# Shaping a nanobody against a bacterial mRNA interferase

A leucine on one strand of a bacterial mRNA interferase offered the starting nanobody both a nonpolar side chain to cover and a backbone to hydrogen-bond with. The structures and binding effects described here, however plausible, were predicted rather than measured.

Target sequence: MGVVAKVRWFDIWLVNLDPTQGSEFQKTRPAVIVSPDEMNRHIRTIIIAPMTSVRREYPTRINLTFQRKKGQIVLDQVRTVGKSRLLKRLGRLSDARARDVADKLTQMFRYA

Starting nanobody: EVQLVESGGGVVQPGGSLRLSCAASGFIKHSDYMYWYRQAAGIERELIASIDSDGTRDYVDSVKGRFTISRDNSENTMYLQMNSLRAEDTGLYYCAALRYTNVPFNHALYWGQGTLVTVSS

Numbering runs sequentially along each chain, not by an antibody scheme. That leucine, target L87, lay against binder Y35 in CDR1 and binder L98 and L109 in CDR3, while the nanobody's framework met target S84 and R85. Each variant was made from the running best, initially the starting design, and compared with it.

## 1. Y35L

Y35L, in CDR1, was predicted to weaken binding greatly. The tyrosine had rested against target L87 and hydrogen-bonded to its backbone, whereas the variant could not be placed reliably. Leucine is shorter and has no hydroxyl, so it probably could not reproduce that fit.

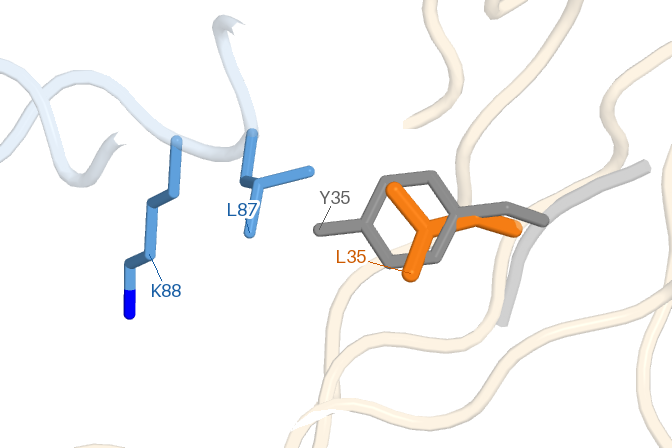
Y35L beside target L87 and K88, with the old side chain in gray, the new one in orange and the target's residues in blue. Each close-up shows one of several predicted models, with close polar atoms joined by dashes; the text goes by what most predictions agree on, which may be fewer bonds.

## 2. Y35F and L109F

Pairing Y35F with L109F in CDR3 ranked far worse and gave no trustworthy pose. Phenylalanine kept the ring at 35 but lacked the hydroxyl that had bonded to target L87. At 109 it may have been too bulky for the space among target N16, T28 and L87. Either replacement could have been responsible.

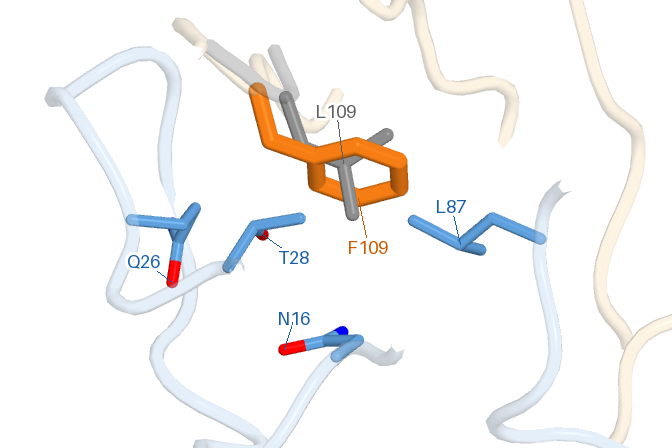
L109F among target N16, Q26, T28 and L87.

## 3. Y33G

The calculation favored Y33G, in CDR1, and it became the running best. The tyrosine had leaned on target K88 and hydrogen-bonded to it, while glycine made no lasting contact. The nanobody shifted: binder D52 formed a salt bridge with K88, and the backbone of binder P104 bonded to target S53, although binder Y35 lost its bond to target L87. The benefit seemed to come from this repositioning.

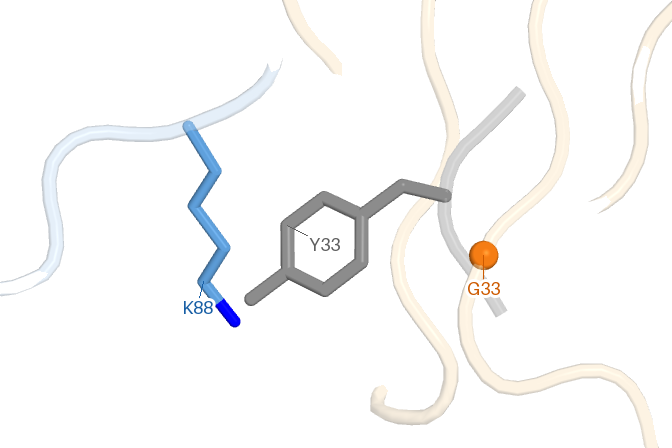
Y33G next to target K88.

## 4. H107N

With H107N, in CDR3, the modelled interaction got much weaker. Both residues touched target T28 and paired with its backbone, and asparagine even added a side-chain hydrogen bond there. Neighboring binder N106 lost its bond to target R29, but the contacts did not readily explain so large a drop.

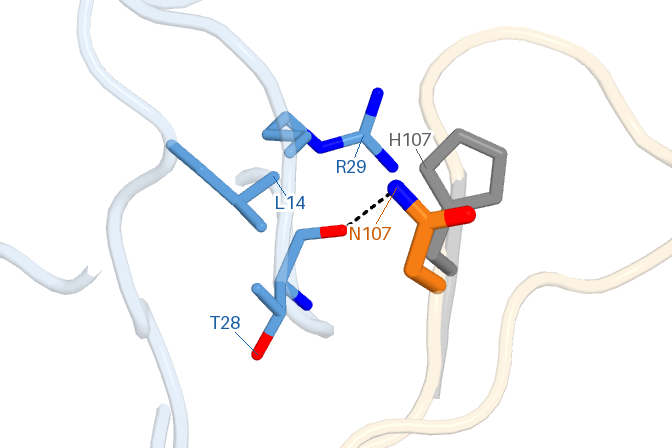
H107N with target L14, T28 and R29.

## 5. H107N and A108L

H107N together with A108L was strongly disfavored by the calculation. Binder H107 had paired with the backbone of target T28, which binder A108 only grazed. The variant's placement was too uncertain to interpret, but the larger nonpolar side chain at 108 evidently did not rescue asparagine at 107.

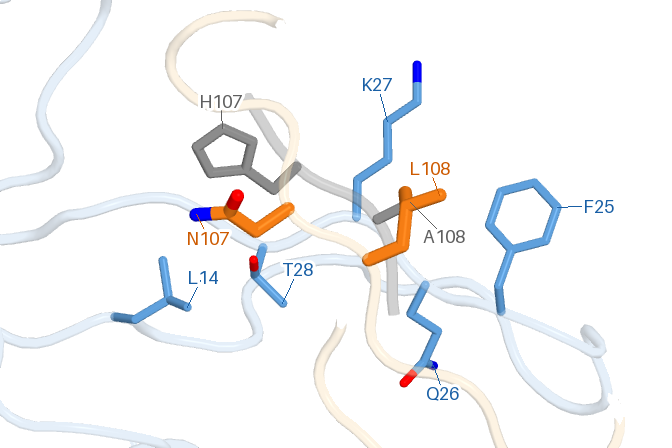
H107N and A108L near target L14 and the stretch from F25 to T28.

## 6. Y100K and L109F

The CDR3 replacements Y100K and L109F ranked far worse, with no dependable model of the complex. Binder Y100 had brushed target L14 and K88, and binder L109 had sat against target N16 and L87. A lysine near K88 may have been repelled, and phenylalanine may have crowded its site, but neither was tested alone.

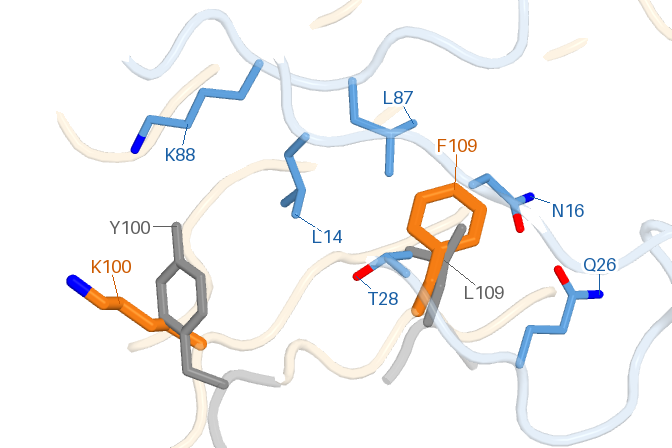
Y100K and L109F with target L14, N16, Q26, T28, L87 and K88.

## 7. F105G

A large loss of binding was predicted for F105G, in CDR3. The ring had occupied a patch formed by target P30, M51, T52, S53, F66, K69 and G71, while its backbone bonded to target R29. The glycine variant found no convincing pose. Removing the side chain probably left that patch uncovered and made the loop more flexible.

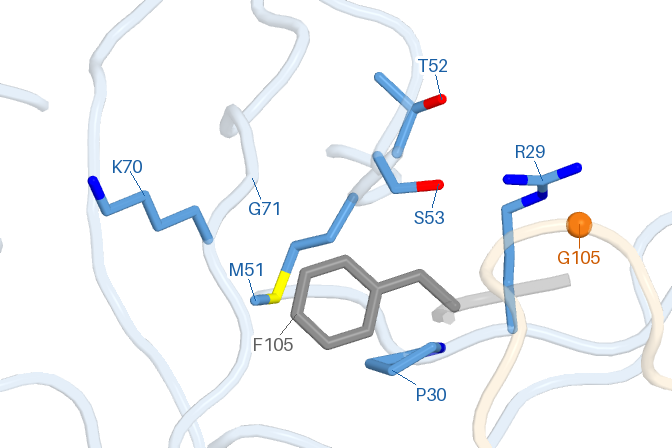
F105G laid onto the earlier design's pose, near target R29, P30, M51, T52 and S53.

## 8. F105G and N106D

Combining F105G with N106D made the modelled interaction far weaker. Glycine only skimmed target K69 in the patch the ring had filled. Binder N106 had hydrogen-bonded to target R29, but aspartate, despite its complementary charge, merely brushed target T28. Contacts gained elsewhere, including the bond from binder Y35 to target L87, did not compensate.

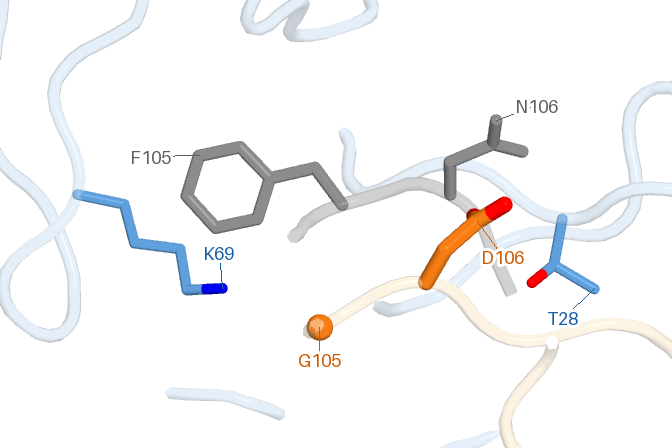
F105G and N106D near target T28 and K69, with the old binder laid onto the new pose.

## 9. P104F and H107N

P104F with H107N was predicted to strengthen binding, and both joined G33 in the running best. Proline had touched target S53 and K69. In a shifted pose, phenylalanine also reached target P30, M51, T52 and G71, the patch binder F105 had occupied. Binder residue 107 moved from target T28 to L14, binder Y35 regained its bond to target L87, and binder D52 lost its salt bridge.

Because H107N alone had ranked far worse, the new ring most likely drove the gain. Whether asparagine helped in this pose or was just tolerated remained open.

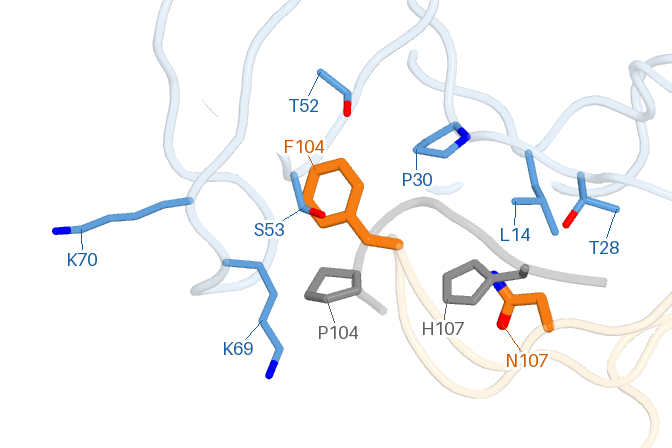
P104F and H107N with target L14, T28, P30, T52, S53 and K69.

## 10. N107T and L109D

The calculation heavily disfavored N107T with L109D and could not settle on a pose. Binder N107 had touched target L14, while binder L109 had covered target N16 and L87 and bonded through its backbone to target Q26. Burying a carboxylate beside L87 would be costly, although the threonine may also have contributed.

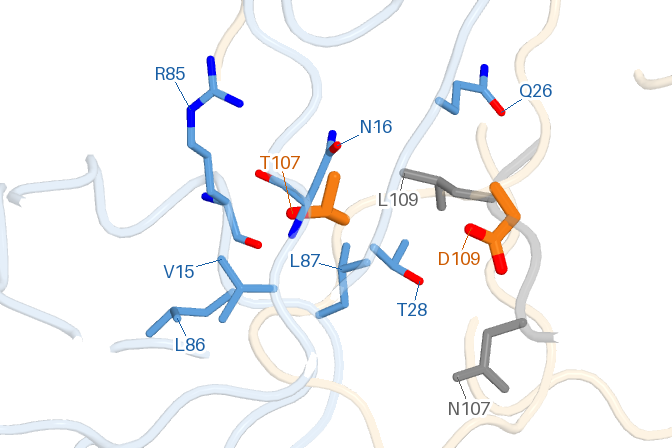
N107T and L109D laid onto the earlier design's pose, near target N16, Q26, T28 and L87.

## 11. Y100E and L109S

Y100E plus L109S ranked far below the running best, and its binding geometry was unresolved. Binder Y100 had hydrogen-bonded to target Q67 and lain against target K88 and L90. Glutamate could in principle pair with K88, but it gave up the ring, and serine offered little to cover target L87. Lost nonpolar contact at either position was a plausible cause.

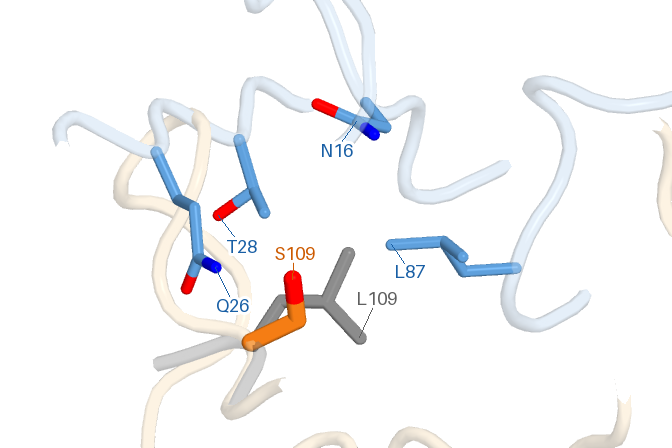
L109S laid onto the earlier design's pose, among target N16, Q26, T28 and L87.

## 12. A108L

A108L alone left predicted binding essentially unchanged, so the running best stayed as it was. Alanine had made no persistent contact, whereas leucine reached target F25 and K27. Binder N107 and L109 also paired backbone to backbone with target T28 and Q26, while binder F105 lost touch with target S53. The contacts did not explain why these additions brought no clear gain.

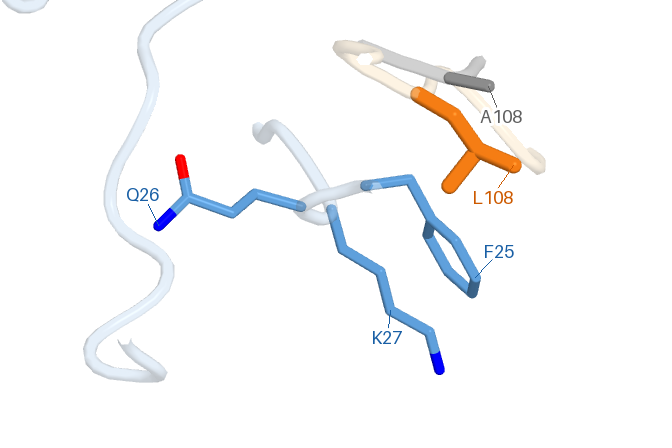
A108L beside target F25, Q26 and K27.

## 13. G33Y and A108L

With G33Y and A108L, the modelled interaction got stronger, and both were carried forward. Neither small residue had held a steady contact. The restored tyrosine again lay against target K88 and hydrogen-bonded to it, and leucine met target F25 and K27.

Since A108L alone had made little difference, the comparison pointed to tyrosine, at least alongside L108. Removing that same tyrosine had been favored in variant 3, so its value apparently depended on the CDR3 sequence and the accompanying pose.

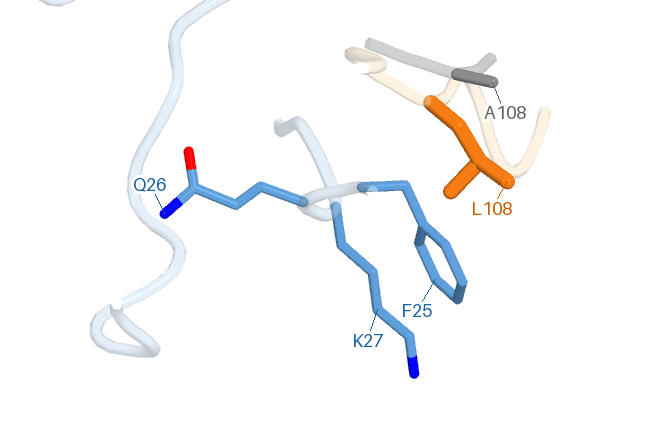
A108L in this variant, with target F25, Q26 and K27.

## 14. L109N

L109N was predicted to weaken binding sharply. Leucine had covered target N16 and L87 and paired with the backbone of target Q26. Asparagine kept none of this and touched target F25 instead. The side chains are similar in size, which suggested that nonpolar character mattered here, in keeping with the aspartate and serine variants.

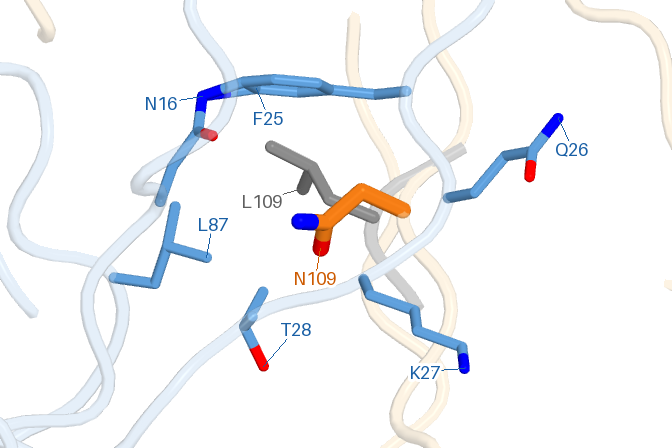
L109N with target N16, F25, Q26, K27, T28 and L87.

## 15. F104Q and N107L

The pair F104Q and N107L ranked much worse and yielded no reliable complex. Binder F104 had filled the patch around target P30 and M51, where a flexible, polar glutamine was probably a poor substitute. Binder N107 had bonded to target T28 through its backbone, which leucine could in principle also do, but the two effects were not separated.

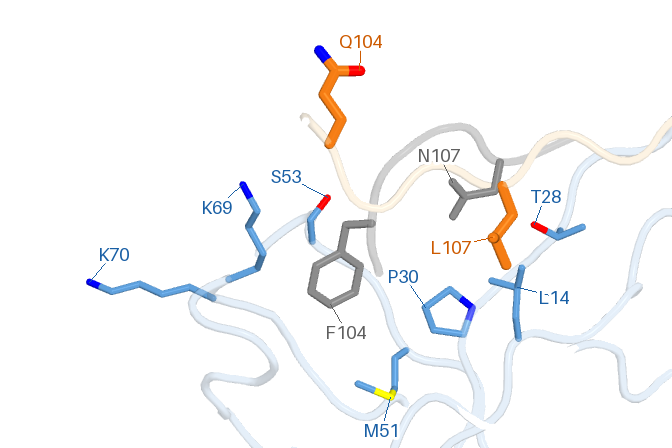
F104Q and N107L laid onto the earlier design's pose, near target L14, T28, P30, M51, S53 and K69.

## 16. F104L

F104L was disfavored by the calculation and was not kept. Leucine still touched target P30 and K69 and added target F66, but no longer reached M51, T52, S53 or G71. Binder F105 picked up target P30, M51 and T52, which may have softened the loss. A broad aromatic ring appeared to suit position 104 better than a smaller, branched side chain.

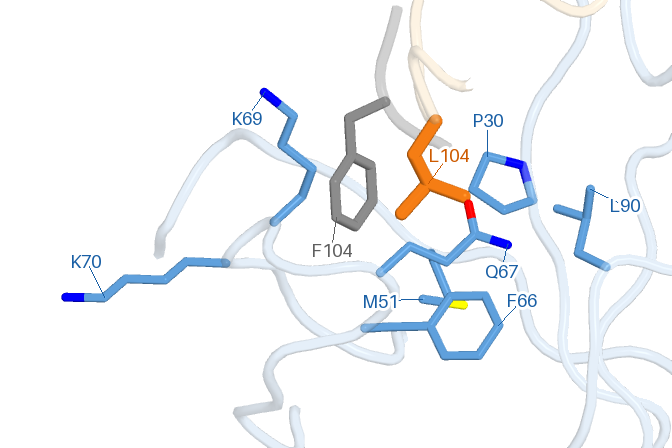
F104L among target P30, M51, F66, Q67, K69 and L90.

## The overall best design

Variant 13 was the overall best and ranked far better than the start, with a confidently predicted interface. It carried P104F, H107N and A108L, with position 33 back to its original tyrosine.

Final nanobody: EVQLVESGGGVVQPGGSLRLSCAASGFIKHSDYMYWYRQAAGIERELIASIDSDGTRDYVDSVKGRFTISRDNSENTMYLQMNSLRAEDTGLYYCAALRYTNVFFNNLLYWGQGTLVTVSS

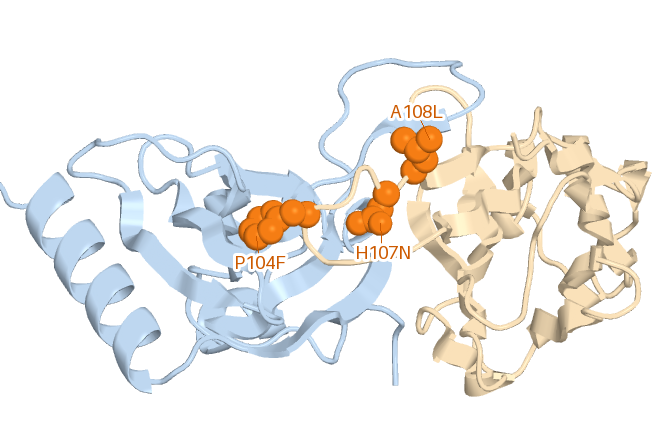
The final complex, with the target in pale blue, the binder in pale orange and the side chains that differ from the start as orange spheres.

## What this target wants from a binder

The predictions favored an aromatic CDR3 residue over target P30, M51, T52 and S53. Binder F105 filled that role at first and F104 did so in the best design. They also favored leucine at binder position 109 against target N16 and L87, and tyrosine at 35, where it could both cover L87 and bond to its backbone.

Other preferences depended on context. With F104, N107 and L108 in place, binder Y33 was favored against target K88. Binder L108 covered target F25 and K27 without a clear benefit of its own, while binder N107, L109 and W111 paired with the backbone of target T28, Q26 and E24.

The calculations argued against shrinking whichever ring covered the P30 patch, replacing binder Y35, putting a polar residue at 109, or using N107 without F104. Charged residues at 100 and phenylalanine at 109 also warranted caution, although they appeared only in disfavored pairs of replacements.